# Tuning an antibody Fv against a hemerythrin domain protein

The target is a hemerythrin domain-containing protein from unclassified Nocardioides.

Target sequence: MNEAPRDTTLAATTPMEALEREHQEVDAGLEYFVAHGIAGAPQLRTALAALRRHIFVEEECLFPMLQDPALRMPLFVMLTEHRDLWRTMEEIDAALDGEGSSDRLQALGRTLLAQLDRHNSKEEPIIYAHAATSLPPEAAASLTETIATIEVPAGWSPATDD

Starting Fv, with heavy (H:) and light (L:) chains each numbered sequentially: VH: EVQLVESGPGLVKPSETLSLTCTVSRFSIRRLYWTWIRQPPGKGLEWIGGINSVGITSYSSWAKSRVTISVDTSKNQFSLKLSSVTAADTAVYYCARLGLIPGFYIIQFGLWGQGTLVTVSS VL: DIQMTQSPSSLSASVGDRVTITCQSIKSIRFNSLGWYQQKPGKAPKLLIYEASSLQSGVPSRFSGSGSGTDFTLTISSLQPEDFATYYCAGIDFYTGKATFGQGTKVEIK

Predicted structure:
């Protein structure tokens, strides 16, 4: 039975509230997978796609707009953690393709949740709180549209040390 | 397995520039934050400053006017230059990584070089 | 800059004793970005405790850290012969990456 969806027009909220909702949605999908094992693989795949898209929006759209010197070290930490999240997601993909055991896949899922908890607990009060007060209205509106519409280019990955 | 090794002259004349290089092996310097810490003989540890691979630096207040830290990603190295040295700059100099437990970013100095003594003397 | 005050500057203790070392910051340390380090003569410091209370891998469980905000404590529950060393706290400002070490505490055999 389809519940009438809670309003999915997150574009009516601030872009930071939309990004925080994406954190919650990713966490929920991963938690479902950890609780249900392989039966939750569709929710895991959806969560991974959402997380990859979320990281792309942050690195290519949000973080470049944040020029305050007080955010330099925090943003460096966020970028570093994004690479670690991405690596864990690649290991999950490999395990889903039959390169690992069901136990390994479950362990990777728990690892990703732990990484996200540490990442989001810093990102939300530091990066999102700062952006919510410092972005000009037109930049915030542009970001809201971007969150609603952008697709990740094929082959994109977080900034590398190459 | 990951190693940091300090190198450079052990003796520097007063008023000259102290110059050290830290070579990082088995880990890419393009990741994390790389620091210099010193210890004068018989005294405590003193943080100098650090740098990441894109050139974002932070320096202690006493270091700002005399210290330059730089990174060379092609050699997997970072360096320290301390200008206008005096006898007070005699110390063991350590490089250190602001480190991670694998998969988690931890804001502490988890990995250190063995240190190199630099003596400032005529 | 963060300013850290560590005490005592030295102490004498016997094997088996409980040892407590304190570290105070004038500025609250966010995200518990405080660590404890052990240094033996002629050696580089070694990280014992990170995030105020988390034990680094390979460090014996007799070491523990506690505290938050401005006041932090390192405890050695039962001192062993290999624990005679100098101990440092270090606070790191998450926003600037600036770090400050405490003055150190020398733990000597009684």
């Amino acid at each position: 039975m389809n519940e009438a969806p809670r309003d999915t027009t997150l574009a009516a909220t601030t872009p930071m509230e939309a990004l925080e909702r994406e954190h919650q949605e990713v966490d929920a999908g991963l938690e479902y997978f950890v609780a249900h094992g392989i039966a939750g693989a569709p929710q895991l795949r959806t969560a991974l796609a959402a997380l990859r898209r979320h990281i792309f929006v942050e690195e290519e759209c949000l973080f470049p707009m944040l020029q305050d010197p007080a955010l330099r070290m925090p943003l460096f930490v966020m970028l570093t953690e994004h690479r670690d999240l991405w690596r864990t997601m690649e290991e999950i993909d490999a395990a889903l393709d039959g390169e690992g055991s069901s136990d390994r896949l479950q362990a990777l899922g728990r690892t990703l949740l732990a990484q996200l908890d540490r990442h989001n607990s810093k990102e939300e009060p530091i990066i999102y709180a700062h952006a919510a007060t410092s972005l000009p209205p037109e930049a915030a509106a542009s970001l809201t549209e971007t969150i609603a519409t952008i697709e990740v280019p094929a082959g994109w990955s977080p900034a590398t040390d190459d | 397995e990951v190693q940091l090794v300090e190198s450079g002259p052990g003796l520097v004349k007063p008023s000259e520039t102290l110059s050290l290089t830290c070579t990082v092996s088995r880990f890419s310097i393009r990741r994390l934050y790389w620091t210099w810490i010193r210890q004068p003989p018989g005294k405590g540890l003193e943080w100098i400053g650090g740098i990441n691979s894109v050139g974002i630096t932070s320096y202690s207040s006493w270091a700002k006017s005399r210290v330059t830290i730089s990174v060379d990603t092609s050699k997997n190295q970072f360096s320290l230059k301390l200008s206008s040295v005096t006898a007070a700059d005699t110390a063991v100099y350590y490089c250190a990584r602001l480190g991670l437990i694998p998969g988690f970013y931890i804001i502490q100095f988890g990995l250190w070089g063995q240190g190199t003594l630099v003596t400032v003397s005529s | 800059d963060i300013q850290m005050t560590q005490s005592p500057s030295s102490l004498s203790a016997s094997v088996g004793d409980r040892v407590t070392i304190t570290c105070q910051s004038i500025k609250s340390i966010r995200f518990n970005s405080l660590g404890w380090y052990q240094q033996k003569p002629g050696k580089a410091p070694k990280l014992l405790i990170y995030e105020a209370s988390s034990l680094q891998s390979g460090v014996p469980s007799r070491f523990s850290g506690s505290g938050s905000g401005t006041d932090f404590t390192l405890t050695i529950s039962s001192l062993q012969p290999e624990d005679f060393a100098t101990y440092y706290c270090a606070g790191i400002d998450f926003y600037t990456g600036k770090a400050t070490f405490g003055q150190g505490t020398k733990v000597e055999i009684k």

All structures and binding effects here are computed predictions, not experimental measurements.

## CDR-H3 and the target helices

The first mutant changes H:Ile106 to Gln, and the modelled interface deteriorates. In the starting design this CDR-H3 isoleucine only grazes the target's Arg118 (target residues carry no prefix). The mutant cannot be placed reliably on the target, which so faint a contact does not explain. The starting sequence remains the working design.

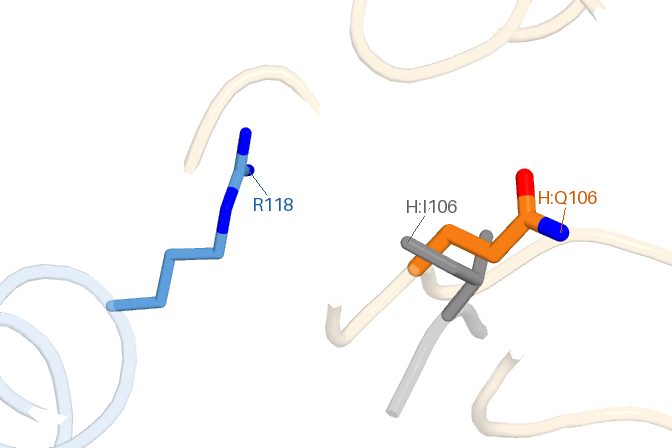
H:Ile106 to Gln beside Arg118, with the old side chain in gray, the new one in orange and target residues in blue. Throughout, dashed lines are the polar contacts of just the one model drawn; the discussion ignores those that don't recur across predictions.

The next mutant combines H:Leu100 to Pro, H:Ile107 to Trp and L:Phe94 to Leu, and the modelled interface improves. H:Ile107 had no lasting contact, whereas tryptophan lies against Phe76, Val77 and Thr80 and hydrogen bonds to Glu81. Its broad ring and NH group suit a largely nonpolar patch with an acid at its edge. H:Pro100 brushes Asp84, which the leucine did not reach. In CDR-L3, L:Leu94 keeps Lys122 but gives up Pro74, Val77 and Ile126. The tryptophan is a plausible source of the gain, though it is not tested alone. All three mutations enter the working design.

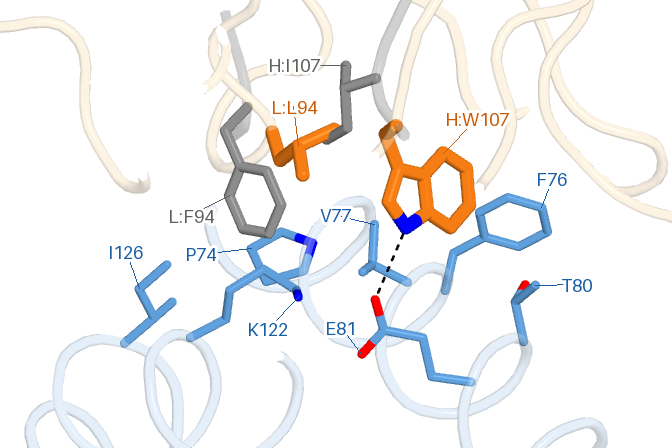
L:Phe94 to Leu and H:Ile107 to Trp, with Pro74, Phe76, Val77, Thr80, Glu81, Lys122 and Ile126.

Changing H:Tyr105 to Leu improves the modelled interface greatly. In the working design, tyrosine sits against Glu81, Asp84, Leu85 and Gln115 and hydrogen bonds to the backbone of Asp84 and Leu85. Leucine keeps the same neighbors without those bonds, so a compact nonpolar side chain probably fits here more easily. Elsewhere, H:Ile56 gains Met73 and H:Pro100 settles against Thr80, while L:Phe31 loses Pro125. The leucine is carried forward.

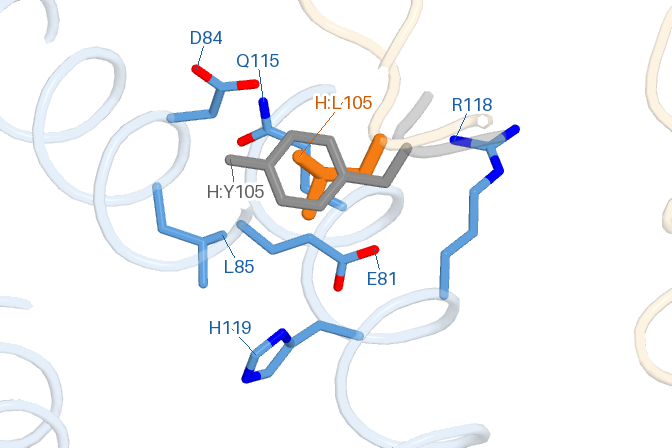
H:Tyr105 to Leu among Glu81, Asp84, Leu85 and Gln115.

## Around Met73, Phe76 and Gln115

With H:Tyr33 to Asp, H:Ile106 to Leu and L:Gly97 to Ser, the modelled interface deteriorates sharply. No dependable pose emerges. Beforehand, H:Tyr33 in CDR-H1 covers Met73 and Phe76, H:Ile106 rests on Arg118, and L:Gly97 skims Met73. Replacing an aromatic ring with a short acid beside two hydrophobic residues is a likely cost, although the other mutations may contribute. None is kept.

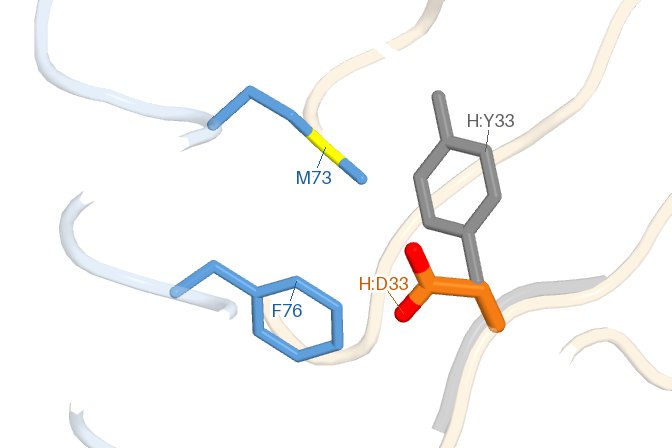
H:Tyr33 to Asp near Met73 and Phe76, with the mutant laid onto the working design's pose.

Another mutant carries H:Phe104 to Tyr, H:Leu105 to Asn and L:Leu94 to Phe. The modelled interface deteriorates severely. H:Tyr104 lacks the backbone hydrogen bond that phenylalanine made to Arg118, and only brushes that residue and Gln115. H:Asn105 gains a hydrogen bond to the Gln115 backbone but no longer packs against Asp84 or Leu85. L:Phe94 holds Lys122 but misses Val77, which L:Leu94 reaches in the working design. Lost nonpolar packing may outweigh the new bond, and the mutant is dropped.

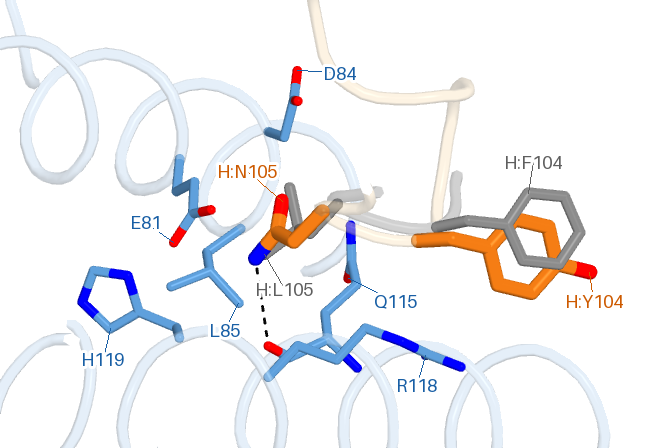
H:Leu105 to Asn and H:Phe104 to Tyr, with Glu81, Asp84, Leu85, Gln115 and Arg118.

The modelled interface improves when H:Ile56 to Leu, H:Pro102 to Asp and H:Gly110 to Ala are made together. In CDR-H2, isoleucine touches Arg72 and Met73, and leucine adds Phe76. Branching farther from the backbone may help it reach that ring. The two CDR-H3 positions have no persistent target contact before or after, though they could influence the loop's shape. This mutant becomes the working design.

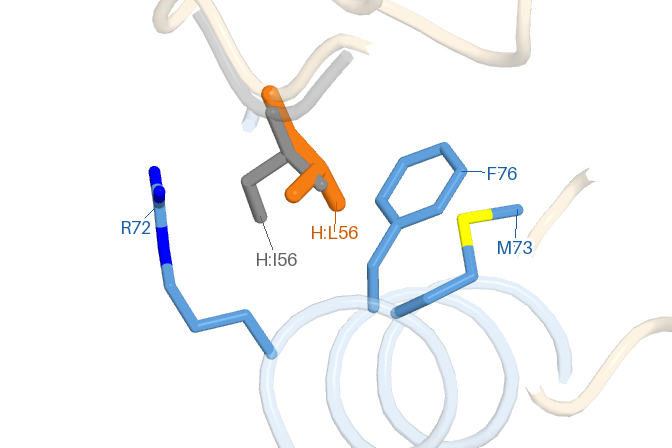
H:Ile56 to Leu against Arg72, Met73 and Phe76.

## Arg118 and the CDR-H1 edge

When L:Glu51 is changed to Leu, the modelled interface deteriorates. This CDR-L2 glutamate both lies against Arg118 and forms a salt bridge with it. Leucine preserves the packing but cannot pair with the positive charge, which suggests that the charge is what matters here. Glutamate stays.

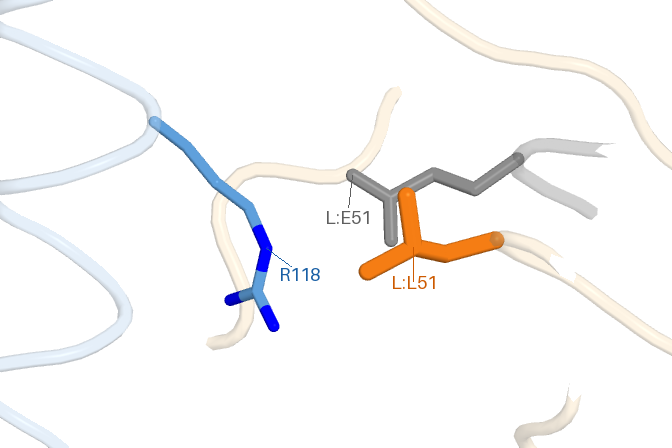
L:Glu51 to Leu next to Arg118.

A mutant with only H:Leu32 to Ile also makes the modelled interface deteriorate. The CDR-H1 leucine lightly touches Phe76, Thr80 and Asp162, while isoleucine brushes only Phe76. Such marginal contacts explain little, especially as an unfavorable approach of H:Arg31 to Arg87 also disappears. Branching next to the backbone may disturb the loop. Leucine is retained.

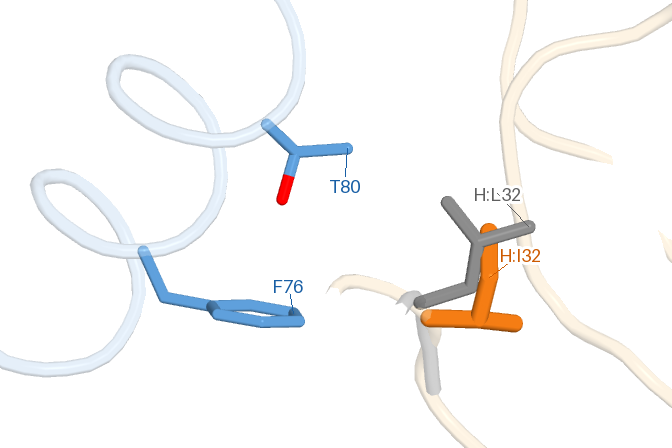
H:Leu32 to Ile near Phe76 and Thr80.

Combining H:Arg31 to Ile, H:Pro100 to Asp and H:Trp107 to Asn makes the modelled interface deteriorate drastically. The mutant has no trustworthy pose. Removing H:Arg31 should relieve repulsion from Arg83 and Arg87. However, the mutant also removes the proline that rests on Thr80 and the tryptophan that spans Phe76, Val77 and Thr80 and bonds to Glu81. Small polar side chains probably cannot replace that surface. All three mutations are discarded.

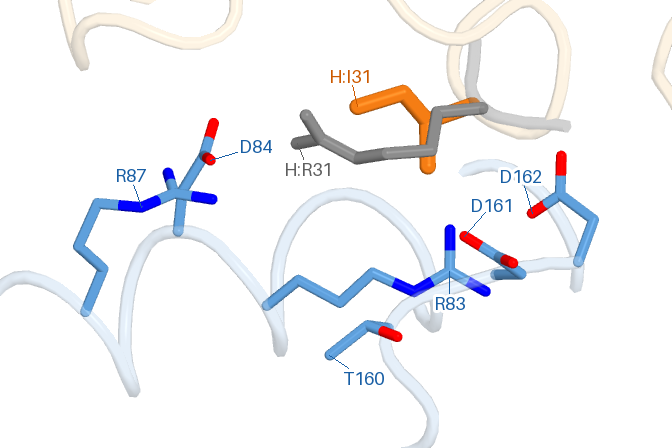
H:Arg31 to Ile near Arg83, Asp84, Arg87 and Asp161, with the mutant superimposed on the working design's pose.

H:Ile106 to Gln now returns on the current working design, and the modelled interface is essentially unchanged. Isoleucine packs against Arg118 and glutamine merely grazes it, while L:Arg30 picks up Ile126. The same mutation was harmful in the starting design, so its effect seems to depend on the surrounding residues. Isoleucine remains.

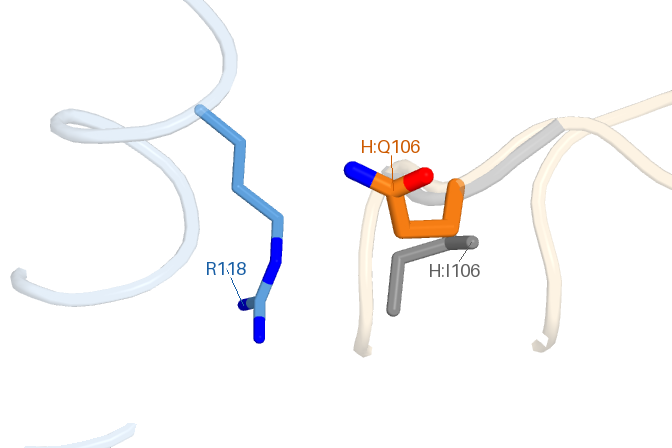
H:Ile106 to Gln alongside Arg118.

Next come H:Arg31 to Ser, H:Leu32 to Phe and L:Thr96 to Ser, with which the modelled interface deteriorates. H:Ser31 ends the charge repulsion, hydrogen bonds to Arg83 and Asp161, and nestles against the latter. H:Phe32 exchanges leucine's glancing contacts for firmer packing on Thr80. L:Ser96 skims Met73, just as threonine did. These contacts look favorable and do not account for the result. The working design stands.

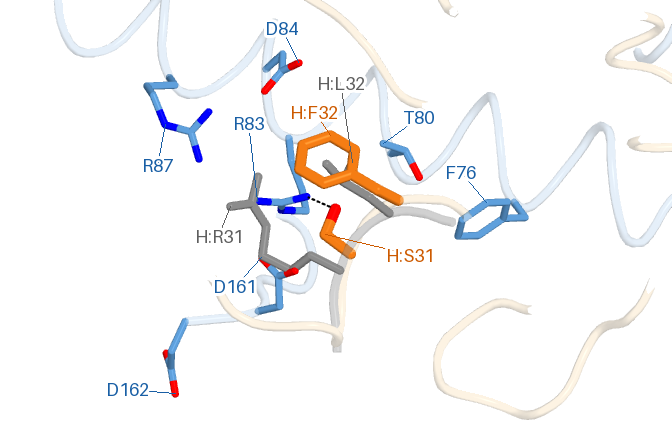
H:Arg31 to Ser and H:Leu32 to Phe, with Phe76, Thr80, Arg83, Arg87 and Asp161.

## Aromatic positions near Lys122 and Arg118

Under H:Leu56 to Ile, L:Phe31 to Tyr and L:Leu94 to Phe, the modelled interface deteriorates steeply. H:Ile56 keeps Arg72 but loses Met73 and Phe76, and L:Phe94 again misses Val77. In CDR-L1, L:Tyr31 adds Pro125 to the phenylalanine's contacts with Ser121, Lys122 and Ile126. Other contacts shift too: H:Leu105 gains Thr80 as H:Pro100 loses it, and H:Tyr33 leaves Phe76. Poorer coverage of the hydrophobic patch is a reasonable explanation. The mutant is set aside.

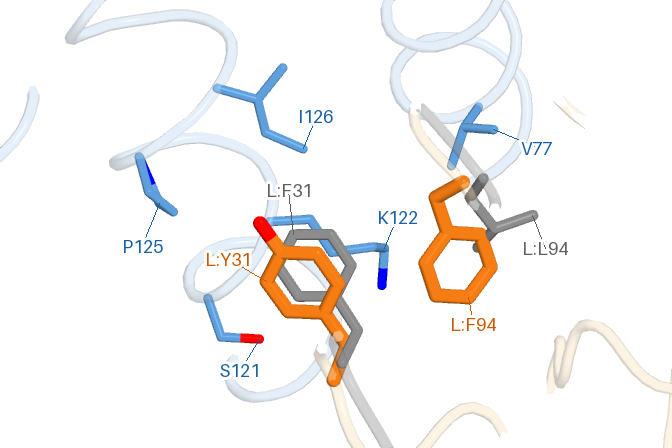
L:Phe31 to Tyr and L:Leu94 to Phe, with Val77, Ser121, Lys122, Pro125 and Ile126.

On its own, H:Phe104 to Tyr leaves the modelled interface about the same. Both residues hydrogen bond to Arg118 through their backbone, which an added ring hydroxyl need not disturb. This suggests that the earlier mutant containing H:Tyr104 suffered mainly from H:Asn105, L:Phe94 or both. Phenylalanine is kept.

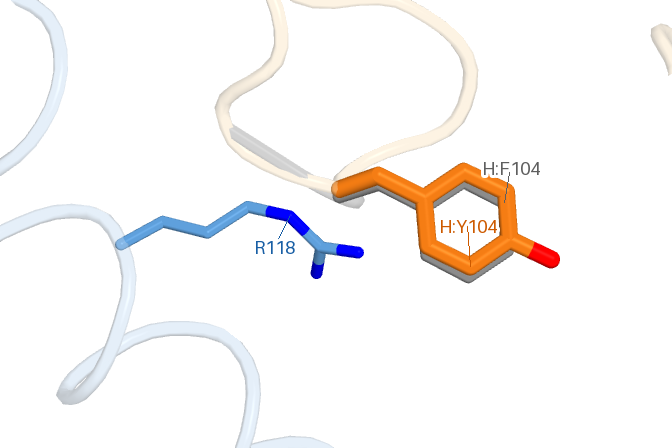
H:Phe104 to Tyr beside Arg118.

A mutant with H:Leu32 to Asn, H:Ser58 to Thr and L:Leu94 to Phe follows, and the modelled interface deteriorates heavily. H:Asn32 retains only a light touch on Phe76, position H:58 has no stable contact either way, and L:Phe94 once more lacks Val77. Despite new packing on Arg118 and Pro125, H:Leu56 loses Phe76, L:Tyr95 loses Pro74, and H:Arg30 loses its backbone hydrogen bond with Asp162. Every mutant restoring L:Phe94 fares much worse, which casts suspicion on that ring, but it always comes with other mutations. None of these is adopted.

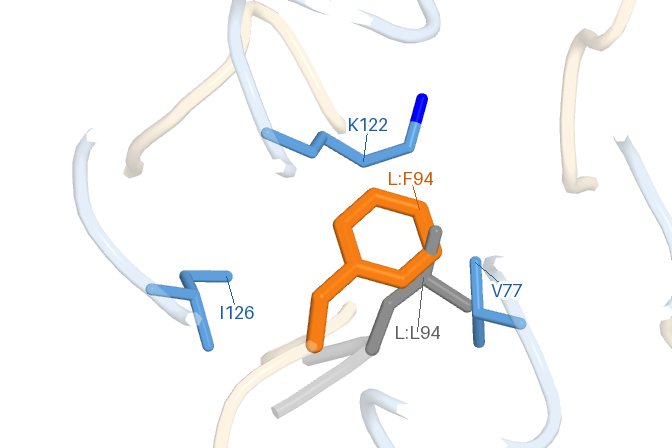
L:Leu94 to Phe with Val77, Lys122 and Ile126.

## The interface as a whole

The best design carries H:Leu56, H:Pro100, H:Asp102, H:Leu105, H:Trp107, H:Ala110 and L:Leu94. Its modelled interface is greatly improved over the start, and its pose is predicted with confidence.

Final sequence: VH: EVQLVESGPGLVKPSETLSLTCTVSRFSIRRLYWTWIRQPPGKGLEWIGGINSVGLTSYSSWAKSRVTISVDTSKNQFSLKLSSVTAADTAVYYCARLGPIDGFLIWQFALWGQGTLVTVSS VL: DIQMTQSPSSLSASVGDRVTITCQSIKSIRFNSLGWYQQKPGKAPKLLIYEASSLQSGVPSRFSGSGSGTDFTLTISSLQPEDFATYYCAGIDLYTGKATFGQGTKVEIK

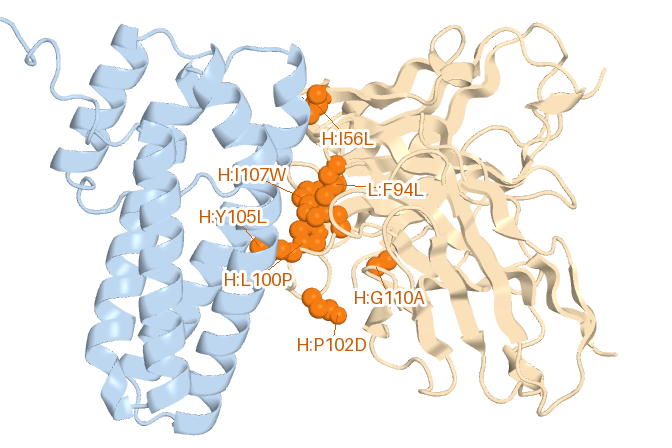
The whole final complex, with the target in pale blue, the binder in pale orange and side chains that differ from the start as orange spheres.

The predictions favor broad nonpolar coverage of the target's Met73, Phe76, Val77 and Thr80. In the best design this comes from aromatic rings at H:33 and H:107, leucines at H:56 and L:94, and proline at H:100, with the tryptophan also bonding to Glu81. L:Phe31 and L:Tyr95 extend the surface to Ile126.

The clearest single preferences are leucine at H:105, against Leu85 and its polar neighbors, and an acid at L:51 to pair with Arg118. Position H:104 accepts either phenylalanine or tyrosine, and H:106 tolerates glutamine only in the improved background.

The predictions argue against tyrosine at H:105 and isoleucine at H:32. Less certainly, because the mutations came in groups, they also disfavor small polar residues at H:33, H:100, H:105 and H:107, and phenylalanine at L:94.